The target was thioredoxin: MPILQVVDSSFEAEVIKSDRIVLVDFWAHWCGPCRMIAPVVNEIANEYQNVIKVVKVDTDSNPAIAAEYGIRSIPTIMIFKNGTRVDTVIGAVPKSTLINTLDKYL

The starting binder was a nanobody, numbered sequentially along its chain: EVQLVESGGGLVQAGGSLRLSCAASGFTVSTNPMGWYRQAPGKQRVVVASISDDGDTYYPDSVKGRFTISRDNAKNTVYLQMNSLKPEDTAVYYCAKLDYSSPKLRHWGQGTQVTVSS

This is the structural model for those sequences.
């Protein structure tokens, strides 16, 4: 059940044009806090697999997306609904924070 | 003031090895994520190795198994060991101080040229 890695060339198709709410995890390999939140993001992807889409964007390899959405720190979680960013969570937060945020848009 | 000084580049035949050094000042390498990037003429600067603030390492497939990033905290220095070098590894190599709280603000060294001849 791997989370899809989305790149500059696939972001529109996978996130903007998605029929489902998309949770986007902006990260980088060298980011310790990003690895702390990764298991939490995986749990959410499994628990909501029929409800939302969860993807990851490596900001080191995909600077265009990171610049477009003004990523100023990582990890950053963004929630997209109908092709628009509706919320942002910054930092390695508890699972309950992510779920409470996500539930606002379901 | 953050400074990064790369050294150890040069001309080497394919199959050979080089060890790059990055002497850091103005911050502590042991508590900051660090990376090695390379830039061939006309191409974008791309990651070839990184080490996270908690010590985890990453390598893209093109160099995995051939390149090793390490650090010597006593010397405040980061290394890139490059083995089994290929002509496509020819590039200017840059050391970088990384910051997940400000990923746009990367500090770069001046670069060191690595040329791999066939």
């Amino acid at each position: 059940m791997p989370i899809l890695q989305v790149v500059d060339s696939s972001f529109e198709a996978e996130v903007i044009k998605s029929d489902r709410i998309v949770l986007v995890d902006f990260w980088a390999h060298w980011c310790g806090p990003c690895r702390m939140i990764a298991p939490v993001v995986n749990e959410i992807a499994n628990e909501y697999q029929n409800v939302i889409k969860v993807v990851k964007v490596d900001t080191d390899s995909n600077p265009a997306i990171a610049a477009e959405y003004g990523i100023r720190s990582i990890p950053t979680i963004m929630i997209f609904k109908n092709g628009t960013r509706v919320d942002t969570v910054i930092g390695a937060v508890p699972k309950s924070t992510l779920i409470n945020t996500l539930d606002k848009y379901l | 003031e953050v400074q990064l000084v790369e050294s150890g580049g040069g001309l080497v035949q394919a199959g050979g090895s080089l060890r790059l050094s990055c002497a850091a000042s103005g911050f502590t390498v042991s508590t900051n994520p660090m990376g090695w990037y390379r830039q061939a003429p006309g191409k974008q600067r791309v990651v070839v190795a990184s080490i996270s603030d908690d010590g985890d390492t990453y390598y893209p497939d093109s160099v995995k198994g051939r390149f090793t990033i390490s650090r010597d905290n006593a010397k405040n220095t980061v290394y890139l060991q490059m083995n089994s070098l290929k002509p496509e590894d020819t590039a200017v190599y840059y050391c970088a101080k990384l910051d997940y709280s400000s990923p746009k603000l990367r500090h770069w060294g001046q670069g060191t040229q690595v040329t791999v001849s066939s």

All structures were computer models, and the effects on binding were predicted from them rather than measured.

## Mutant 1: Asp56→Gln/Leu98→Phe

In the starting nanobody, the first template, Asp56 in CDR2 formed a salt bridge with target Arg35, while Leu98 in CDR3 rested against target Trp30. The calculation strongly disfavored replacing them. No reliable binding pose emerged, so the lost charge and the added bulk both remained suspects.

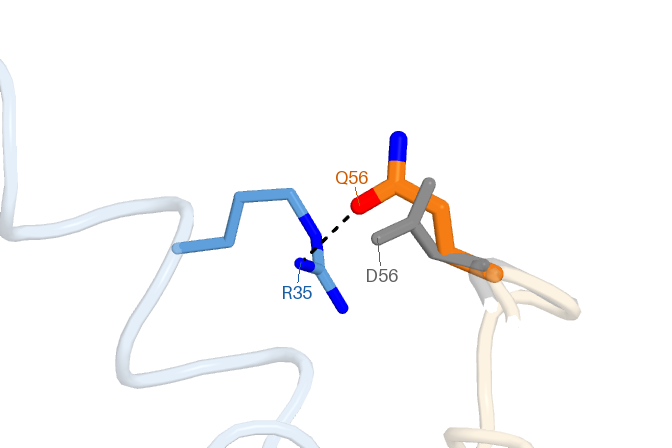
Asp56→Gln beside target Arg35, with the old side chain gray, the new one orange and the target blue. Each close-up shows one of several predicted models, with close polar atoms joined by dashes; the text counts only contacts that most of the models share.

## Mutant 2: Asp53→Lys

Asp53 in CDR2 hydrogen-bonded to the backbone of target Gly32. Reversing its charge left predicted binding about the same, and the template stayed. Lysine found no lasting partner, while in CDR3 Leu105 gained contact with target Ile74 and Pro103 left target Arg72.

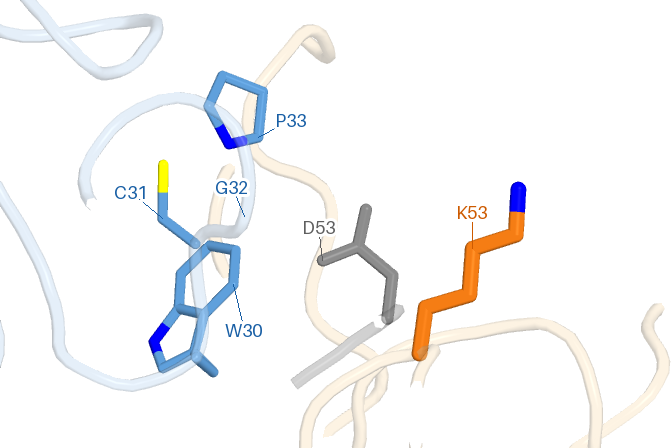
Asp53→Lys near target Gly32 and Pro33.

## Mutant 3: Tyr100→Gln

Tyr100 in CDR3 lay against target Trp30, Cys31, Pro33 and Ile74, sharing a backbone hydrogen bond with Ile74. The calculation was essentially indifferent to this mutation, which was not kept. Glutamine preserved all those contacts, suggesting that the aromatic ring was dispensable.

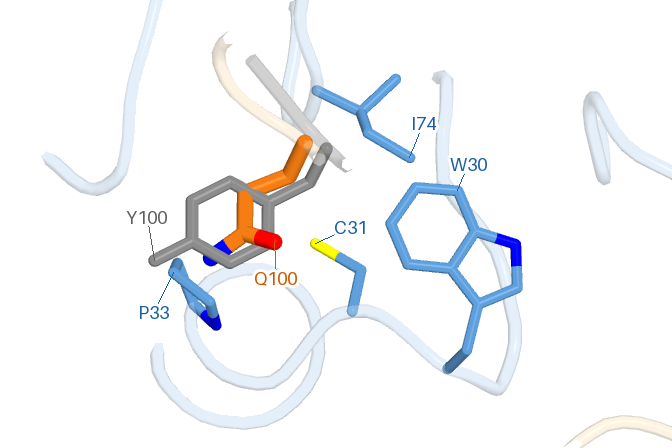
Tyr100→Gln among target Trp30, Cys31, Pro33 and Ile74.

## Mutant 4: Pro103→Glu

Further along CDR3, Pro103 touched target Arg72 and Ser73. The mutant was predicted to bind better and became the template. Glutamate formed a salt bridge with Arg72, and binder Leu105 settled against target Ile74. The charge pair probably helped, and removing proline may also have freed the loop's backbone.

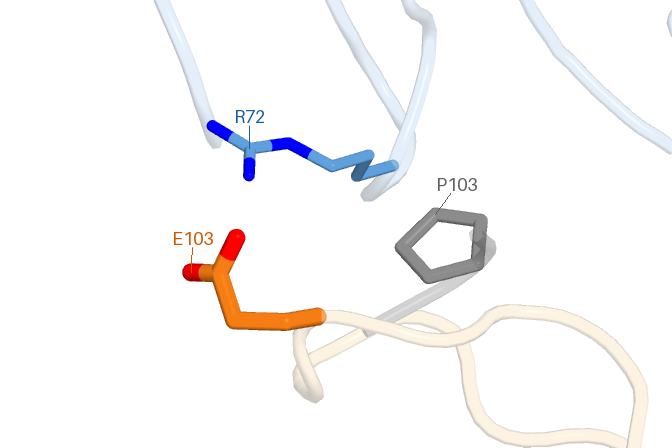
Pro103→Glu beside target Arg72, with the old binder superimposed on the new pose.

## Mutant 5: Ser102→Tyr/Leu105→Asp

In CDR3, Ser102 only grazed target Arg72 and Ser73, whereas Leu105 lay along the target from Ile71 to Ile74. Predicted binding worsened, so the pair was dropped.

Tyr102 gained several contacts, including hydrogen bonds to target Thr59 and the Arg72 backbone. However, Asp105 held on to nothing, and binder Arg106 lost its hydrogen bonds to Thr59. The losses may have outweighed what tyrosine added.

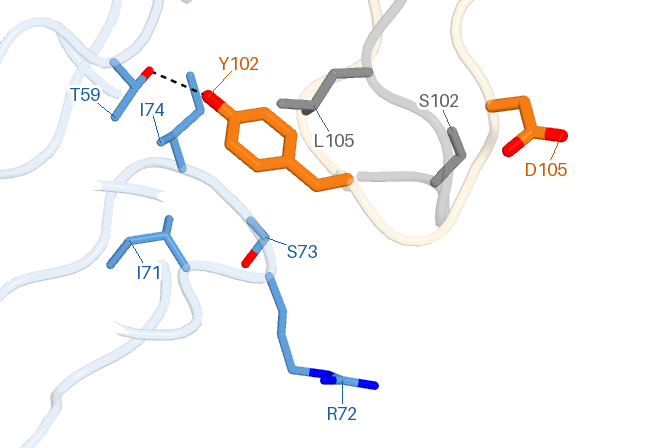
Ser102→Tyr/Leu105→Asp near target Thr59 and Ile71 through Ile74, with the old binder superimposed on the new pose.

## Mutant 6: Leu98→Met/Glu103→Ile

Binder Leu98 contacted target Trp30, and Glu103 paired with target Arg72. Favored by the calculation, this mutant became the template.

The pose shifted. Met98 stayed on Trp30, while Ile103 nestled against target Thr59 and Ile71 through Ile74, bonding backbone to backbone with Arg72. Binder Asp53 also regained its bond to target Gly32. Burying a branched hydrophobic side chain beside two target isoleucines plausibly outweighed the salt bridge, though neither mutation was tested alone.

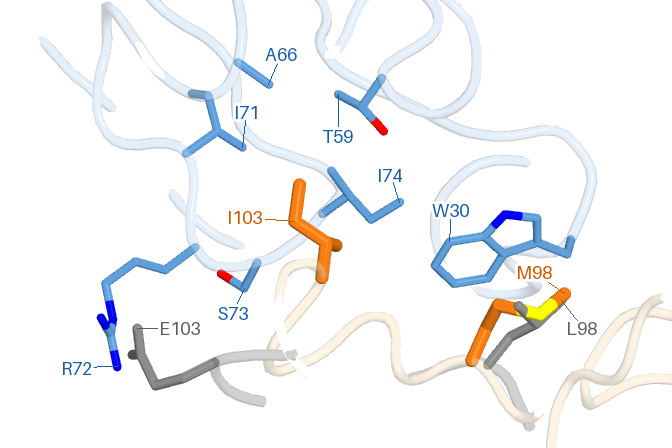
Leu98→Met/Glu103→Ile near target Trp30, Thr59 and Ile71 through Ile74, with the old binder superimposed on the new pose.

## Mutant 7: Asp56→Glu/Ile103→Gly

Binder Asp56 paired with target Arg35, and Ile103 covered the patch around target Ile71. The mutant was predicted to bind worse and was set aside. The longer Glu56 touched Arg35 without a salt bridge, and Gly103 kept only the backbone bond to target Arg72. Either loss could have contributed.

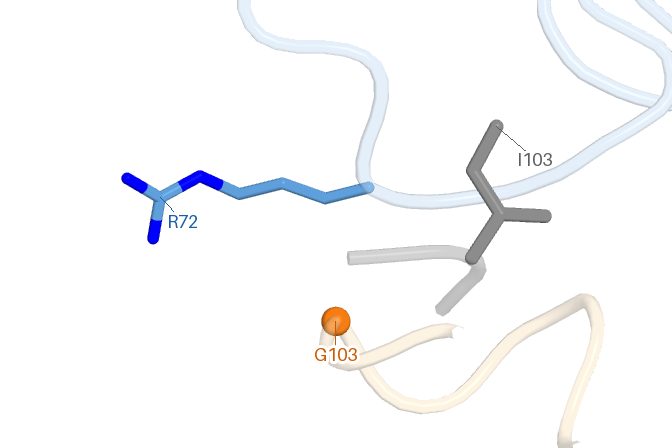
Ile103→Gly beside target Arg72, with the old binder superimposed on the new pose.

## Mutant 8: Ser101→Leu/Leu105→Asp

Ser101 in CDR3 brushed target Arg72 and Ser73, and Leu105 by now had no consistent target contact. The calculation favored the pair, and both mutations entered the template. The contacts were unchanged and did not explain the gain. Unlike in mutant 5, though, replacing Leu105 sacrificed no packing against the target.

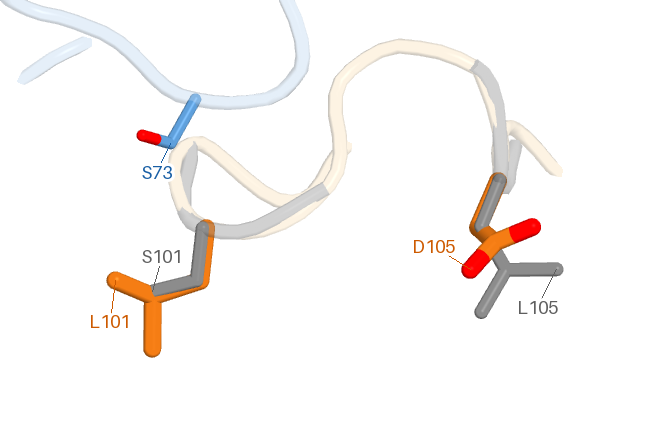
Ser101→Leu/Leu105→Asp with target Ser73.

## Mutant 9: Ser52→Tyr/Arg106→Tyr

Ser52 in CDR2 touched target Trp30 and hydrogen-bonded to target Arg35, while Arg106 in CDR3 formed a salt bridge with target Asp60. Predicted binding was far worse, leaving the template unchanged. The model settled on no dependable pose. A tyrosine may not have fitted in serine's space, and the Asp60 salt bridge was no longer possible.

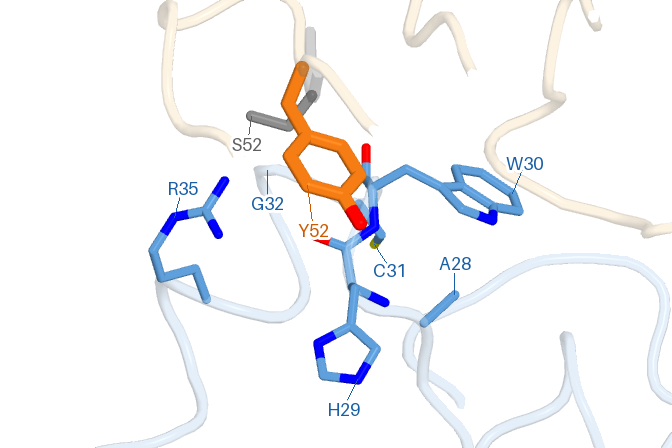
Ser52→Tyr near target Trp30 and Arg35, with the mutant superimposed on the template's pose.

## Mutant 10: Pro33→Phe/Asp99→Phe

The binder's Pro33, in CDR1, sat against target Trp30, which Asp99 in CDR3 only skimmed. This pair was heavily disfavored by the calculation and discarded. There was no trustworthy pose to inspect, but two added rings could have crowded Trp30 or distorted the binder's loops.

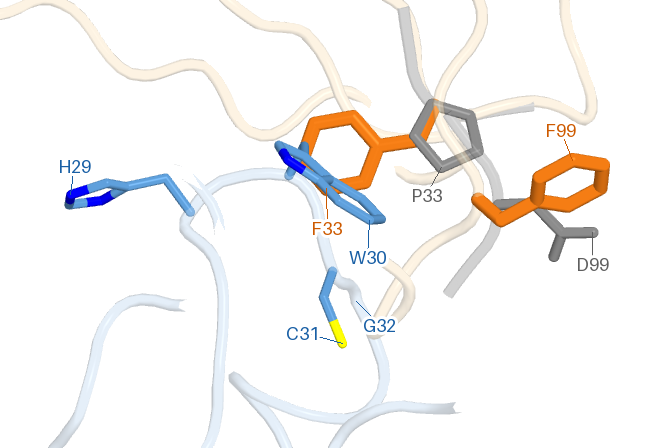
Pro33→Phe/Asp99→Phe around target Trp30, with the mutant superimposed on the template's pose.

## Mutant 11: Pro33→Ile/Ser50→Ile

Binder Pro33 leaned on target Trp30, and Ser50 in CDR2 lightly touched target His29 and Trp30. The mutant was predicted to bind much worse and was not kept.

Both isoleucines reached Trp30, but binder Ser52 lost its contact there, Asp53 lost its bond to target Gly32, and Asp56 stopped packing against target Arg35. Extra bulk around the tryptophan apparently disturbed the fit of CDR2.

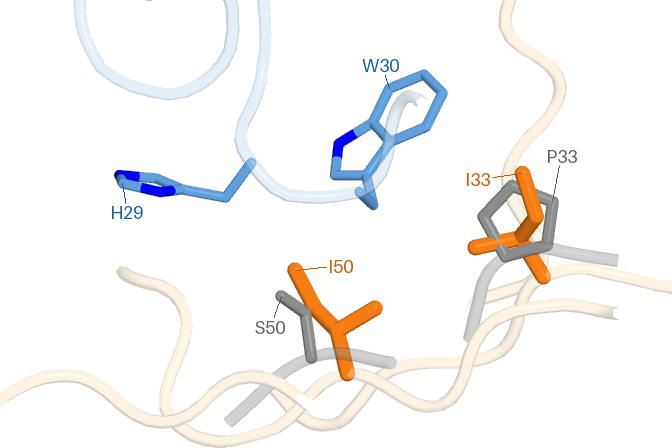
Pro33→Ile/Ser50→Ile beside target His29 and Trp30.

## Mutant 12: Ile103→Ser/Arg106→Tyr

Binder Ile103 spanned target Thr59 and Ile71 through Ile74, and Arg106 paired with target Asp60. The prediction hardly moved, so the template stood.

Ser103 kept the backbone bond to target Arg72, still touched Ser73 and Ile74, and added a hydrogen bond to the Ser73 backbone. Tyr106 hydrogen-bonded to target Trp30 and Asp60. These polar contacts may have offset the lost packing and salt bridge.

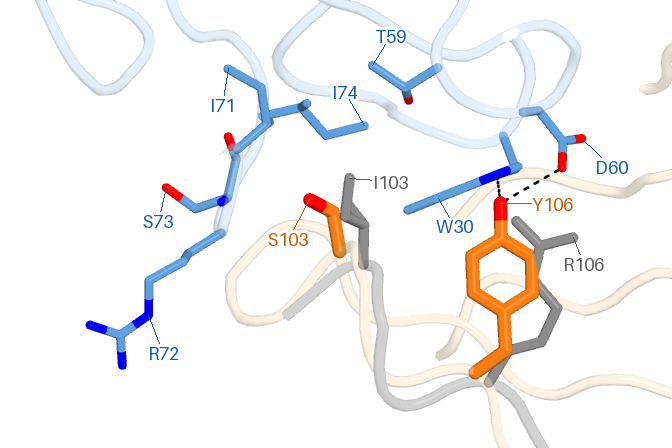
Ile103→Ser/Arg106→Tyr with target Trp30, Asp60 and Ile71 through Ile74.

## Mutant 13: Ser52→Leu/Asp56→Glu

Both CDR2 residues held target Arg35, Ser52 by a hydrogen bond and Asp56 by a salt bridge. The calculation disfavored the mutant, and it was dropped. Glu56 retained the salt bridge this time. Leu52 touched target Trp30 and Arg35 but lacked serine's hydrogen-bonding hydroxyl, and binder Asp53 let go of target Gly32. A thinner polar network was the likely cost.

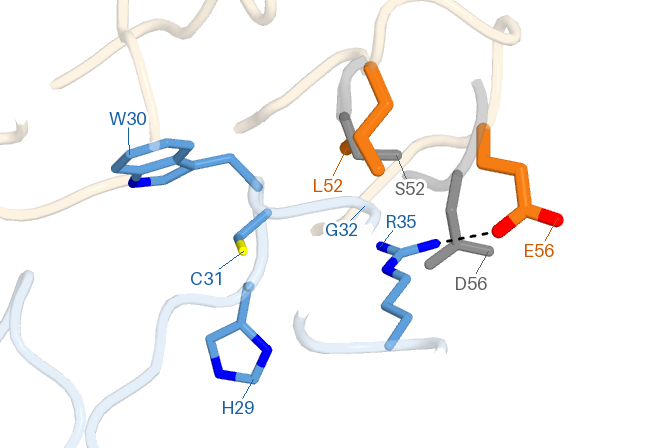
Ser52→Leu/Asp56→Glu near target Trp30, Gly32 and Arg35.

## Mutant 14: Asp53→Ser

Binder Asp53 hydrogen-bonded to the target's Gly32 backbone. With serine there, the nanobody was predicted to bind worse, so aspartate stayed. Ser53 made no persistent contact, and binder Ile103 slipped off target Ser73. Lysine had lost the same bond without penalty in mutant 2, so its value may have depended on the template.

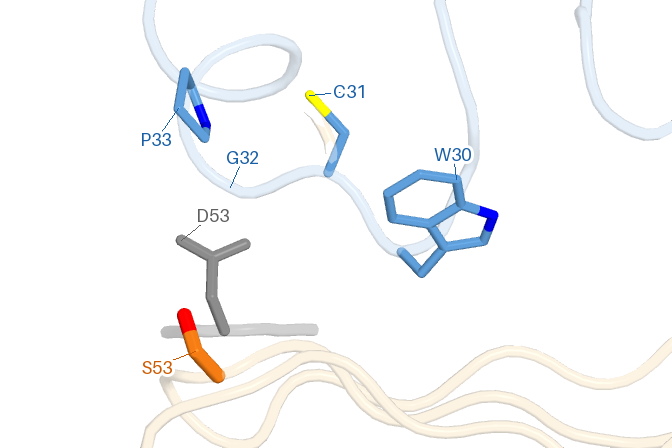
Asp53→Ser near target Gly32 and Pro33.

## Mutant 15: Ser102→Tyr/Ile103→Trp

Binder Ser102 scarcely reached target Arg72, while Ile103 occupied the patch around target Thr59 and Ile71. Predicted binding fell sharply, and neither mutation was kept.

Tyr102 remained peripheral. Trp103 reached target Trp30 and Ala66 and hydrogen-bonded to Thr59. It kept the backbone bond to Arg72 but no longer packed against that residue or target Ser73, hinting that the ring was too large. Tyr102, also present in the disfavored mutant 5, may have shared the blame.

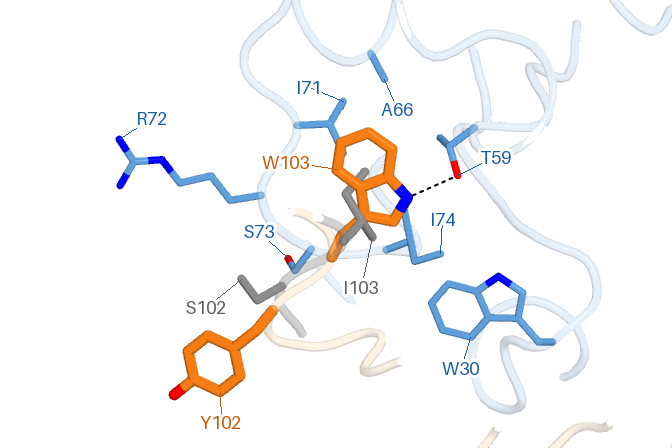
Ser102→Tyr/Ile103→Trp among target Trp30, Thr59, Ala66 and Ile71 through Ile74.

## Mutant 16: Met98→Leu/Ile103→Gly

Binder Met98 rested on target Trp30, and Ile103 supplied both packing and a backbone bond to target Arg72. The calculation strongly disfavored this combination. Leu98 still touched Trp30, but Gly103 lost all stable contact, and binder Asp53 lost its bond to target Gly32. Glycine probably left CDR3 looser, though its effect was not isolated.

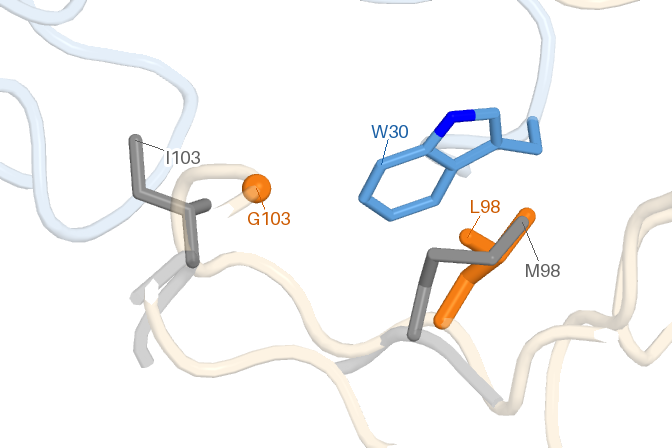
Met98→Leu/Ile103→Gly with target Trp30, the old binder superimposed on the new pose.

## The final design

Mutant 8 was the best overall, carrying Leu98→Met/Ser101→Leu/Pro103→Ile/Leu105→Asp, all in CDR3. It had a confidently modelled interface and was predicted to bind far better than the starting nanobody.

Its sequence was: EVQLVESGGGLVQAGGSLRLSCAASGFTVSTNPMGWYRQAPGKQRVVVASISDDGDTYYPDSVKGRFTISRDNAKNTVYLQMNSLKPEDTAVYYCAKMDYLSIKDRHWGQGTQVTVSS

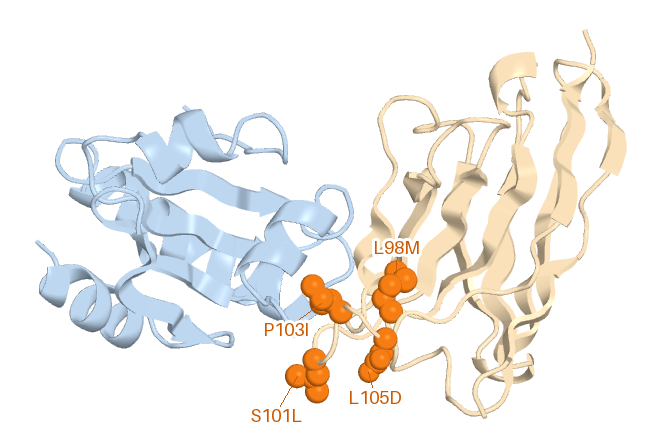
The final complex, with thioredoxin pale blue, the nanobody pale orange and the mutated side chains as orange spheres.

The predictions favored a binder that surrounded target Trp30 without crowding it, using Pro33, a small polar Ser52, Met98 and Tyr100, where glutamine also served. The target's charges were met by opposites: binder Asp54 and Asp56 for Arg35, and binder Arg106, helped by framework Tyr37, for Asp60. Binder Asp53 held the target's Gly32 backbone, and Tyr58 covered target His29.

Along target Ile71 through Ile74, the favored arrangement combined backbone hydrogen bonds from binder positions 100 and 103 with a medium-sized hydrophobic side chain at 103, although a hydrogen-bonding serine was tolerated there alongside Tyr106. The calculations argued against serine at binder position 53 in the final template and, on the evidence of paired mutations only, against glycine or tryptophan at 103, tyrosine at 102, replacing Asp56, and extra bulk at 33, 50 or 52.